Scientist: The site on this target, a GxxExxY protein from an unclassified Prasinovirus, centers on a glycine in the loop just past a helix. The binder is a nanobody, numbered sequentially along its chain.

The target is: MADLVRDVTQAVWTALGPGYSESVYHNAMEVALRKRGVPYETERIIPVTYDGHNVGNVRADIIIDNKIVIEIKSVSRMTEQFRIQIQKYMELTGCKEGYLVNFPTTDSVVHVEYIN

The starting design is: QVQLVESGGGLVQAGDSLRLSCAASGLPASDYVMGWFRQAPGREREFVASIYWGDSEPYGTDSVKGRFAISRDNAKNTMYLQMNSLKPEDTAVYYCAALDASRRGGRYQYWGQGTQVTVSS

Co-folded model of the target and the binder:
Amino acid sequence: MADLVRDVTQAVWTALGPGYSESVYHNAMEVALRKRGVPYETERIIPVTYDGHNVGNVRADIIIDNKIVIEIKSVSRMTEQFRIQIQKYMELTGCKEGYLVNFPTTDSVVHVEYIN
Amino acid sequence: QVQLVESGGGLVQAGDSLRLSCAASGLPASDYVMGWFRQAPGREREFVASIYWGDSEPYGTDSVKGRFAISRDNAKNTMYLQMNSLKPEDTAVYYCAALDASRRGGRYQYWGQGTQVTVSS
């Protein structure tokens, strides 16, 4: 799985390079997954409840096999807040693995970080 | 109308080989993926292997890696799954499926009716 996520991320980066919005990279990763035949779910809406009441929703970028969450960023600097976010999504979905993916804002190296 | 028809299932012994076929008709002319899924009793349907109907390497899960090989015959519009070194845990209904890769979303849109594979110990 880590090899798949790295390969897909690198293929998108090699083709597109910097300068696009996060949504462009997200959509390109979906194309790359589809052309590899990988079943996935995108933008799952996950309700957040407090004391039995819906208090908001969050949206996971990509989920594979109900086991893996992929969160896609396009930022110059990764932060601890992104790790907290994906860990929360894993908790809410029951996914036991996470991949935090960053497409840099300059011509640099893509980042793929495993979260468990 | 898109139709996918599986064949080649049956009862075999552990260690045997079996080749499944999926004949496709009515699919879009290009940019689709064909895949094999399987479902054992009481379990969720799981992805086995897939092949892009362009020019790319097949993709498969770790559980069958090295034992199963997916291939295609473009002239017959047919996909195959060669299953070697079969184990009892490979027992399942095997489904052929197709994905229009030009459409957003990662769910396979077309499904066959399935073919039973039973591997006895």
């Amino acid at each position: 799985m880590a090899d798949l996520v790295r390969d897909v991320t690198q293929a998108v980066w090699t083709a597109l390079g910097p300068g696009y919005s996060e949504s462009v990279y997200h959509n390109a990763m979906e194309v790359a997954l589809r052309k590899r035949g990988v079943p996935y779910e995108t933008e799952r809406i996950i309700p957040v409840t407090y004391d039995g009441h819906n208090v908001g929703n969050v949206r996971a970028d990509i989920i594979i096999d109900n086991k893996i969450v992929i969160e896609i960023k396009s930022v110059s600097r990764m932060t601890e807040q992104f790790r907290i976010q994906i860990q929360k999504y894993m908790e809410l979905t029951g996914c036991k693995e996470g991949y935090l993916v960053n497409f840099p804002t300059t011509d640099s190296v893509v980042h793929v970080e495993y979260i468990n | 109308q898109v139709q996918l028809v599986e064949s080649g299932g049956g009862l075999v012994q552990a260690g045997d080989s079996l080749r499944l076929s999926c004949a496709a008709s009515g699919l879009p002319a290009s940019d689709y993926v064909m895949g094999w899924f399987r479902q054992a009793p009481g379990r969720e349907r799981e992805f086995v292997a897939s092949i892009y109907w362009g020019d790319s390497e097949p993709y498969g899960t770790d559980s069958v890696k090295g034992r199963f090989a997916i291939s295609r015959d473009n002239a017959k519009n047919t996909m195959y799954l060669q299953m070697n070194s079969l184990k009892p845990e490979d027992t399942a209904v095997y489904y052929c499926a197709a994905l229009d890769a030009s459409r957003r979303g990662g769910r396979y849109q077309y499904w066959g009716q399935g073919t039973q594979v039973t591997v006895s110990s």

How does the nanobody meet that glycine?

Colleague: The target's Gly37 has no side chain, so the binder's Val33, Phe47, Ser50 and Tyr108 lie against its backbone. The binder's CDR3 also hydrogen bonds to the target's Arg34 and Tyr40. All structures and binding effects here are predictions, and they may be mistaken. Each variant is compared with the baseline, the best design up to that point.

Scientist: What happens with Ser50 to Leu in CDR2, plus Gly106 to Val and Tyr108 to Asn in CDR3?

Colleague: That is a large predicted loss. In the baseline, Ser50, Gly106 and Tyr108 hydrogen bond to the target backbone at Arg36, Tyr40 and Gly37, respectively. The variant has no reliable pose, and the three mutations can't be judged separately.

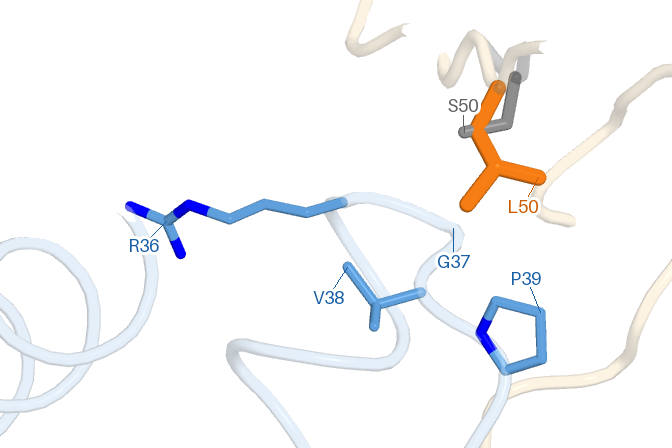
Ser50 to Leu is laid onto the baseline pose near the target's Arg36 and Gly37, with the old side chain gray, the new one orange and target residues blue. Here and below, any dashes link polar atoms that lie close in one sampled model; only those that persist from model to model count as bonds in the text.

Scientist: And Tyr108 to Thr alone?

Colleague: It is predicted to bind much more weakly. Tyrosine both covers the target's Gly37 and hydrogen bonds to its backbone. Threonine has a hydroxyl too, but is probably too short for either job, and no convincing complex emerges.

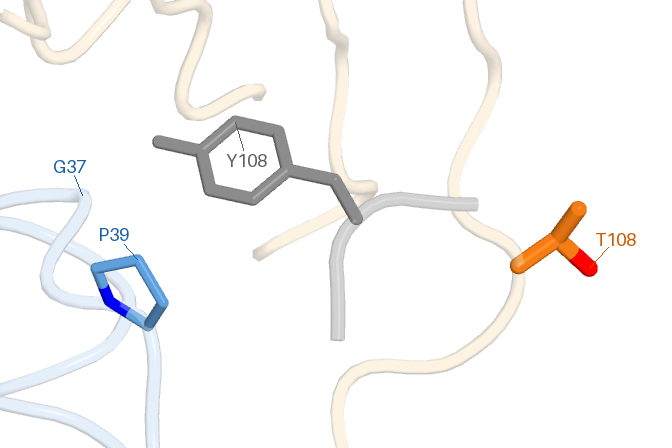
Tyr108 to Thr is overlaid on the baseline pose beside the target's Gly37 and Pro39.

Scientist: What about Ser50 to Asn?

Colleague: Predicted affinity is about the same. Asparagine, also small and polar, keeps the hydrogen bond to the target's Arg36 backbone, while the binder's Leu99 takes its place against Gly37. The binder's Phe37 and Phe47 lose the target's Pro39, and its Tyr59 loses Leu4. Ser50 stays.

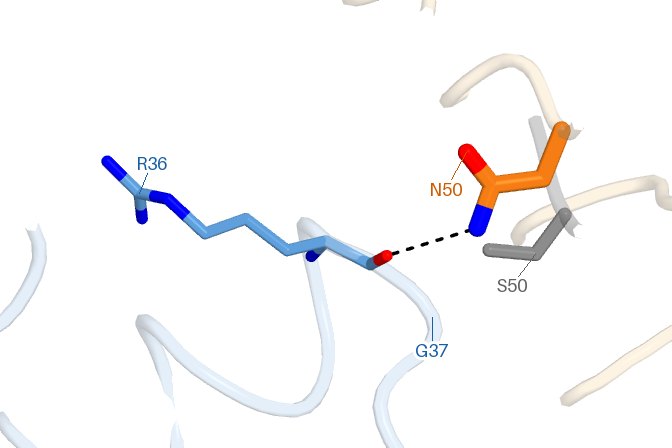
Ser50 to Asn is shown with the target's Arg36 and Gly37.

Scientist: How does Tyr108 to Arg fare?

Colleague: It is computed to be strongly unfavorable. Arginine has length and can donate hydrogen bonds, yet the binder finds no dependable placement. I infer that a flexible, charged chain is a poor substitute for a flat ring against the target's Gly37.

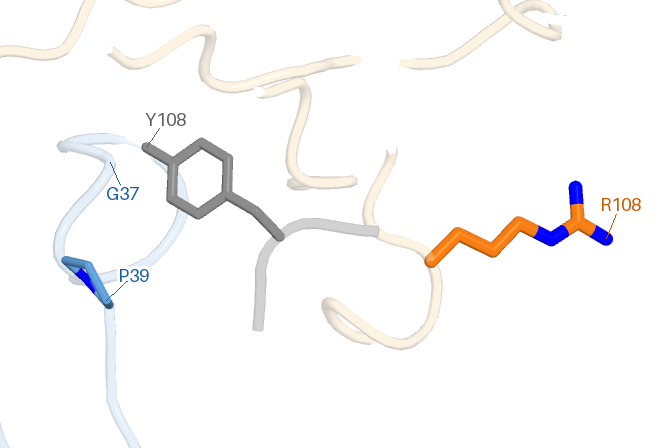
Tyr108 to Arg is superimposed on the baseline pose near the target's Gly37 and Pro39.

Scientist: What does Gly106 to Met do?

Colleague: It is predicted to diminish binding sharply. Gly106 pairs backbone to backbone with the target's Tyr40, and with methionine the pose becomes uncertain. A side chain may crowd that close approach, or CDR3 may need a backbone shape that glycine adopts most easily.

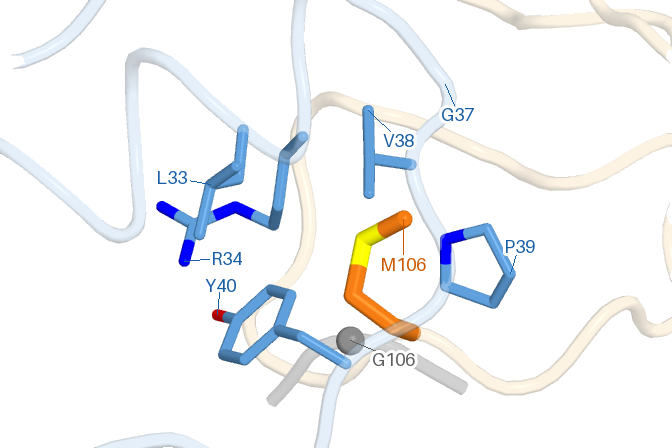
Gly106 to Met appears with the target's Leu33, Arg34 and Gly37 through Tyr40.

Scientist: Suppose we combine Asp31 to Thr in CDR1, Ser56 to Thr in CDR2 and Leu99 to Phe in CDR3?

Colleague: Predicted affinity is lower. Asp31 and Ser56 only graze the target's Lys35, whereas Leu99 rests on Arg34. A bulkier ring there could be the trouble, but with no trustworthy pose and no mutation isolated, that is a guess.

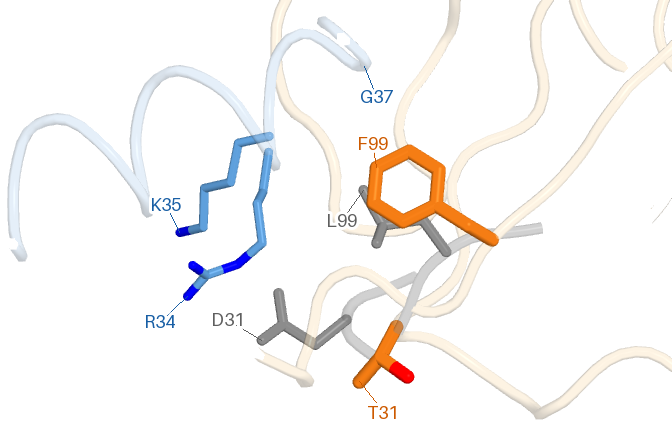
Leu99 to Phe and Asp31 to Thr are drawn with the target's Arg34, Lys35 and Gly37.

Scientist: And Asp31 to Gln, Ser50 to Lys and Gly106 to Trp?

Colleague: The set gives a large predicted loss. It adds bulk where Ser50 and Gly106 meet the target's backbone, and the complex can't be modelled with confidence. Tryptophan at 106 is a suspect, given the methionine result, though the other mutations may contribute.

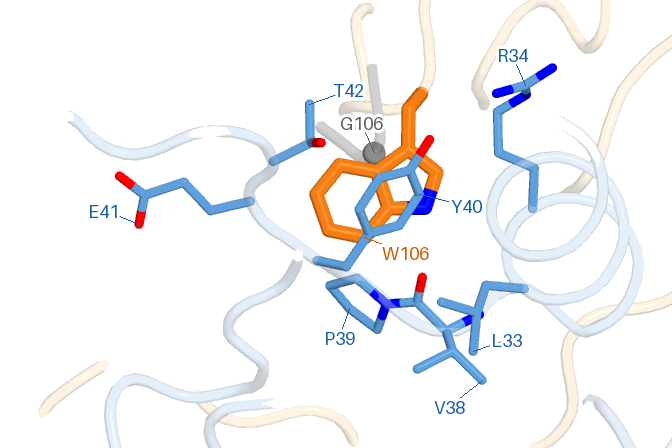
Gly106 to Trp is laid onto the baseline pose by the target's Leu33, Arg34 and Val38 through Thr42.

Scientist: What about Leu99 to Pro, Gly106 to Asp and Tyr108 to Trp, all in CDR3?

Colleague: That variant is predicted to bind far more weakly. The original residues meet the target's Arg34, Tyr40 and Gly37, and no clear pose survives their replacement. Proline restricts the backbone, aspartate adds charge and tryptophan lacks tyrosine's hydroxyl, so any of them could matter.

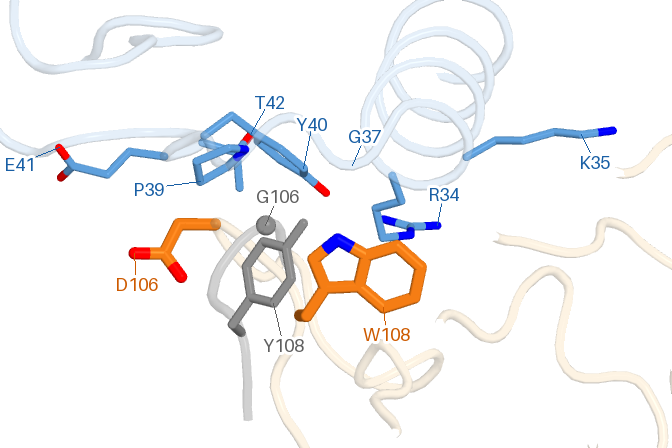
Tyr108 to Trp and Gly106 to Asp are shown with target residues including Arg34, Gly37, Pro39 and Tyr40.

Scientist: Does Tyr59 to Trp, in CDR2, change anything?

Colleague: Predicted binding is essentially unchanged. Both rings lie against the target's Leu4 and Val38. This hydrophobic patch seems to accept either aromatic, with no reward for the larger one, and Tyr59 remains.

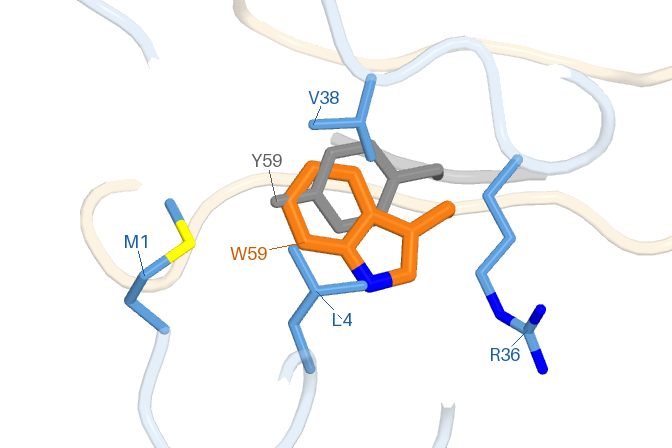
Tyr59 to Trp is pictured with the target's Met1, Leu4, Arg36 and Val38.

Scientist: What comes of Val33 to Thr in CDR1?

Colleague: A large predicted gain. Threonine has nearly valine's shape and still sits against the target's Gly37, but it adds a hydrogen bond to the Arg34 backbone. Carbonyls at the end of a helix lack their usual partners, which probably makes a hydroxyl valuable here. This variant becomes the baseline.

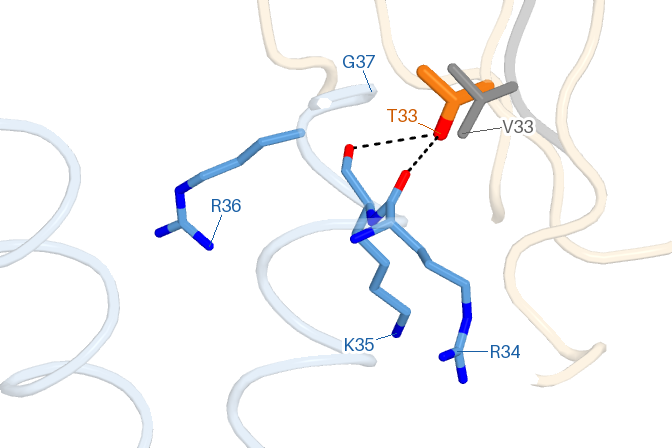
Val33 to Thr is shown beside the target's Arg34 through Gly37.

Scientist: On that baseline, how does Ser50 to Ile do?

Colleague: It is computed to be highly unfavorable. Isoleucine's side chain can't make serine's hydrogen bond to the target's Arg36 backbone, and the model settles on no firm pose. Since asparagine is tolerated, the likely problem is branched, nonpolar bulk against a polar backbone.

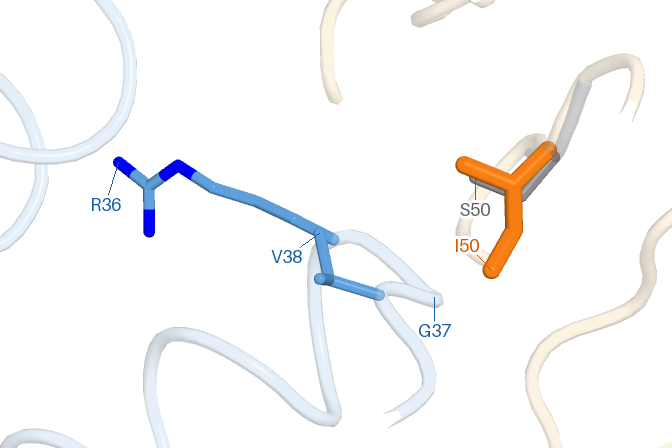
Ser50 to Ile is overlaid on the baseline pose near the target's Arg36, Gly37 and Val38.

Scientist: And Asp31 to Leu, Glu57 to Leu and Ala101 to Val, one in each CDR?

Colleague: Together they are predicted to boost binding. Val101 keeps alanine's backbone hydrogen bond and packing with the target's Arg34, and also reaches Lys35. Leu57 brushes Arg36, where glutamate had no stable contact. Leu31 gives up the salt bridge that Asp31 makes with Lys35 in the Thr33 baseline, and Ser50 slips off Gly37. Extra nonpolar contact may outweigh those losses, but no single mutation can be credited. All three carry forward, and in this new baseline Thr33 also bonds to the Lys35 backbone.

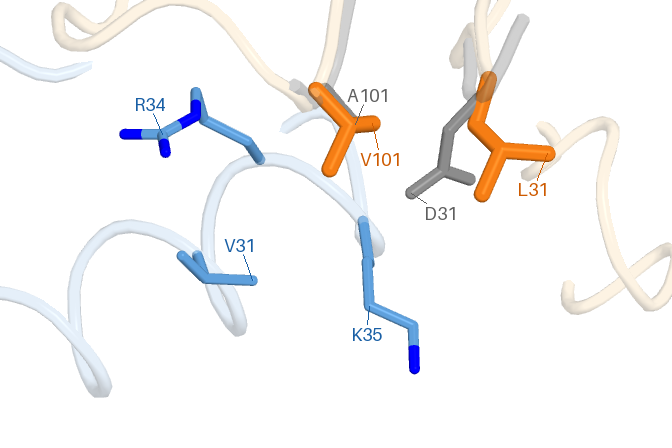
Ala101 to Val and Asp31 to Leu appear with the target's Val31, Arg34 and Lys35.

Scientist: What about Thr33 to Gln, Ser50 to His and Gly106 to Ile?

Colleague: Predicted affinity is much lower. All three positions hydrogen bond to the target's backbone in the baseline, and all receive larger residues. Crowding is plausible, though without a credible pose I can't say where.

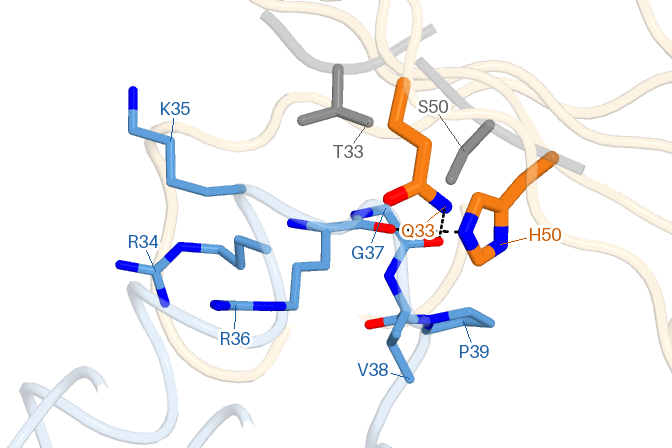
Thr33 to Gln and Ser50 to His are drawn with the target's Arg34 through Pro39.

Scientist: And Thr33 to Val with Ser50 to Gly and, also in CDR2, Tyr52 to His?

Colleague: They are predicted to diminish binding greatly. Val33 touches the target's Lys35 and Gly37 but loses the hydrogen bonds to Arg34 and Lys35, and Gly50 loses the one to Arg36. His52 still meets Lys35, as tyrosine does, while the binder's Val101 no longer does. Removing the hydroxyls is the likely cost, consistent with the earlier Thr33 result.

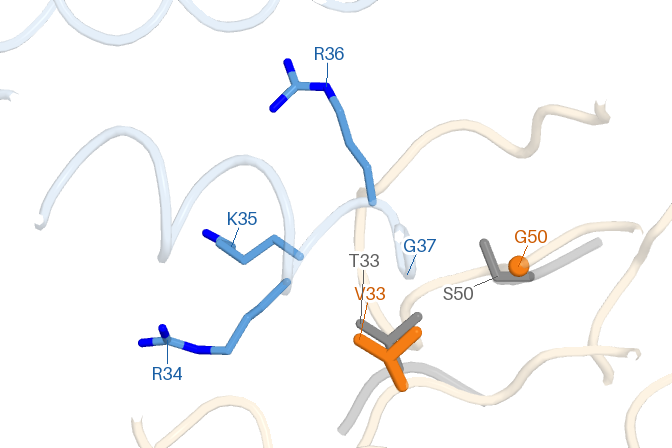
Thr33 to Val and Ser50 to Gly are shown with the target's Arg34 through Gly37.

Scientist: What does Arg103 to Lys do in CDR3?

Colleague: It is computed to be about neutral. This residue bonds to the target's Arg34 through its own backbone, which lysine does equally well, and the positive charge is preserved. The baseline keeps arginine.

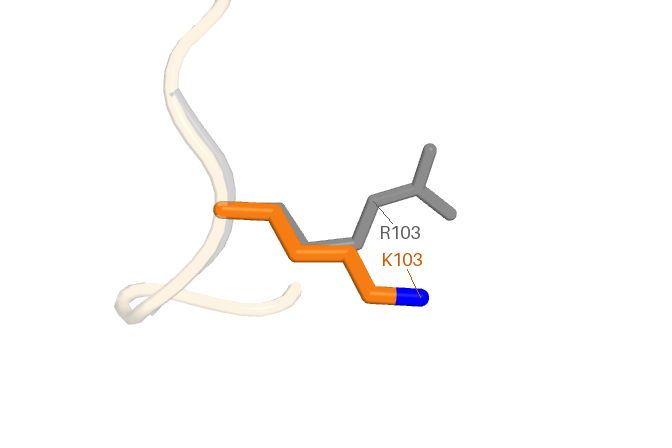
Arg103 to Lys is shown, with no target residue near enough to draw.

Scientist: How about Pro58 to Thr in CDR2?

Colleague: It is predicted to bind more weakly. Proline has no lasting target contact, while threonine gains a hydrogen bond to the Arg36 backbone and Ser50 returns to Gly37. However, the binder's Thr33 loses its bond to Lys35, Phe47 leaves Gly37 and Tyr59 leaves Leu4. Proline's rigidity may help hold the interface in position.

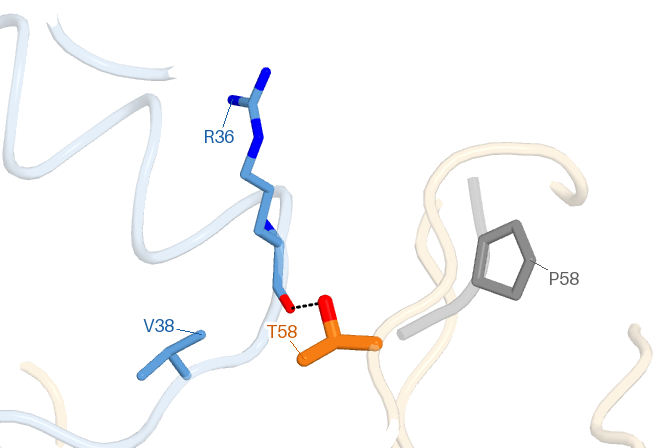
Pro58 to Thr is shown by the target's Arg36 and Val38, with the old binder laid onto the new pose.

Scientist: What happens with Tyr52 to Arg, Tyr59 to Leu and Leu99 to Pro?

Colleague: The result is a large predicted loss. The originals cover the target's Lys35, the Leu4 and Val38 patch, and Arg34, respectively, and the variant's placement is unresolved. Arginine might repel Lys35, or proline might distort CDR3, but neither is isolated.

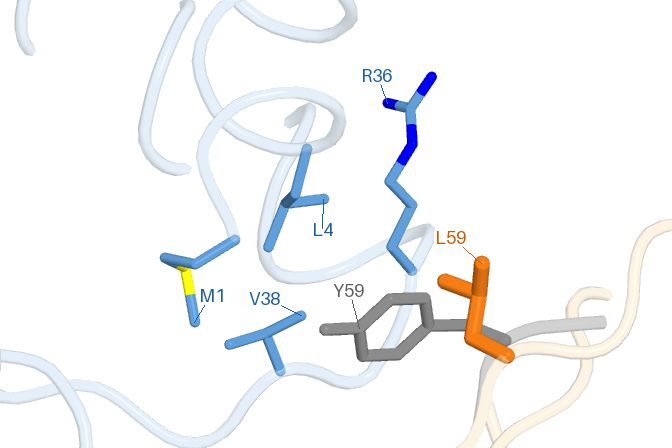
Tyr59 to Leu is superimposed on the baseline pose near the target's Met1, Leu4, Arg36 and Val38.

Scientist: And Tyr59 to Gly by itself?

Colleague: Predicted affinity drops. Contact with the target's Leu4 and Val38 disappears, Thr33 loses its bond to Lys35, and Val101 stops packing against Arg34. Ser50 settles on Gly37 and Leu57 on Arg36, apparently without compensating. Taken with the tryptophan result, this suggests the patch wants a broad side chain over it.

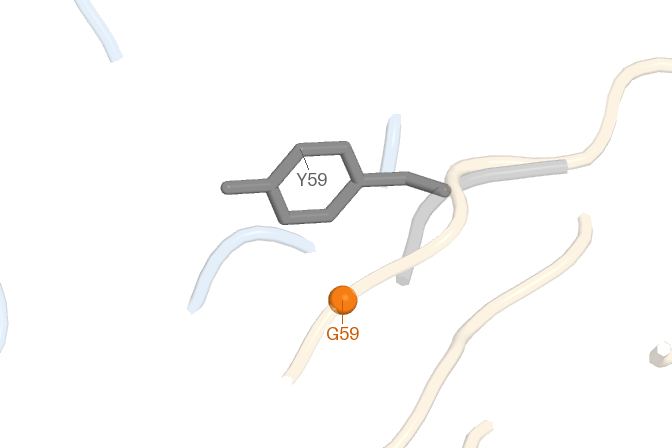
Tyr59 to Gly is shown with the old binder laid onto the new pose and no target residue close enough to draw.

Scientist: What about Ser56 to Gly in CDR2, with Arg107 to Lys and Gln109 to Asp in CDR3?

Colleague: There is little predicted change. Positions 56 and 109 make no persistent target contact before or after, and either residue at 107 only skims the target's Tyr40. These mutations aren't kept.

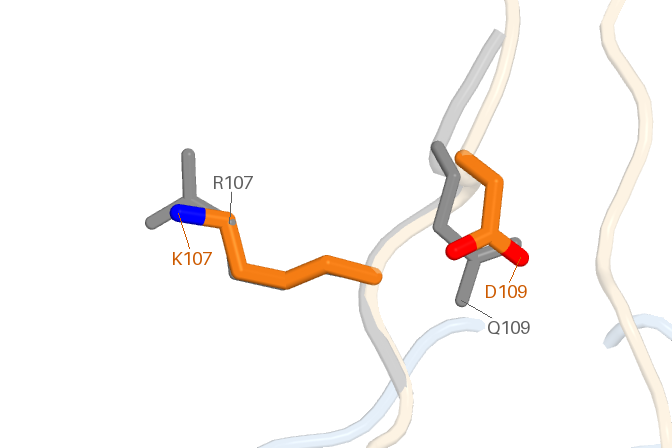
Arg107 to Lys and Gln109 to Asp are pictured, with no target residue in drawing range.

Scientist: Which design comes out best overall?

Colleague: The one with Val33 to Thr, Asp31 to Leu, Glu57 to Leu and Ala101 to Val. It is predicted to bind far more tightly than the start, with a confidently modelled interface.

Its sequence is: QVQLVESGGGLVQAGDSLRLSCAASGLPASLYTMGWFRQAPGREREFVASIYWGDSLPYGTDSVKGRFAISRDNAKNTMYLQMNSLKPEDTAVYYCAALDVSRRGGRYQYWGQGTQVTVSS

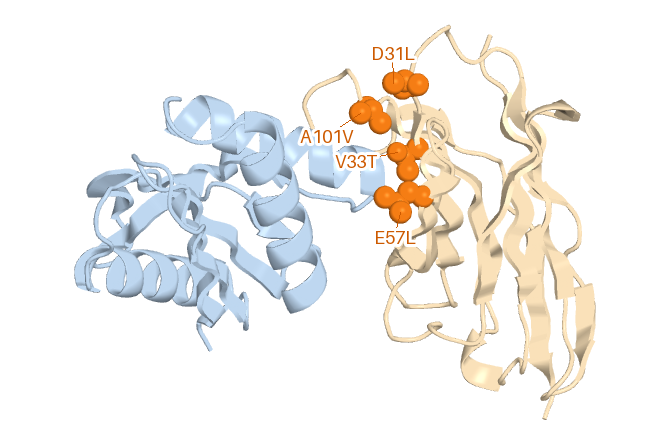
The whole final complex has the target in pale blue, the binder in pale orange and side chains that differ from the start as orange spheres.

Scientist: So what does this target want from a binder?

Colleague: The predictions favor small polar side chains facing the target's backbone from Arg34 to Arg36: threonine at binder position 33, and serine or asparagine at 50. They favor Tyr108 against the target's Gly37, and glycine at 106 for backbone pairing with Tyr40.

Around that core, the binder's Tyr59, or a tryptophan, covers the target's Leu4 and Val38, while its framework Phe37 and Phe47 meet Pro39. Tyr52, Leu99 and Val101 lie along the target's Arg34 and Lys35, and Arg104 forms salt bridges with the target's Glu30 and Glu43, though no variant tests it. Leu31, Leu57 and Val101 are supported only as a set.

The predictions argue against a side chain at 106, nonpolar bulk at 50, replacing Tyr108 or stripping the ring from 59. They also favor keeping Pro58, since a new hydrogen bond there comes at the cost of contacts elsewhere.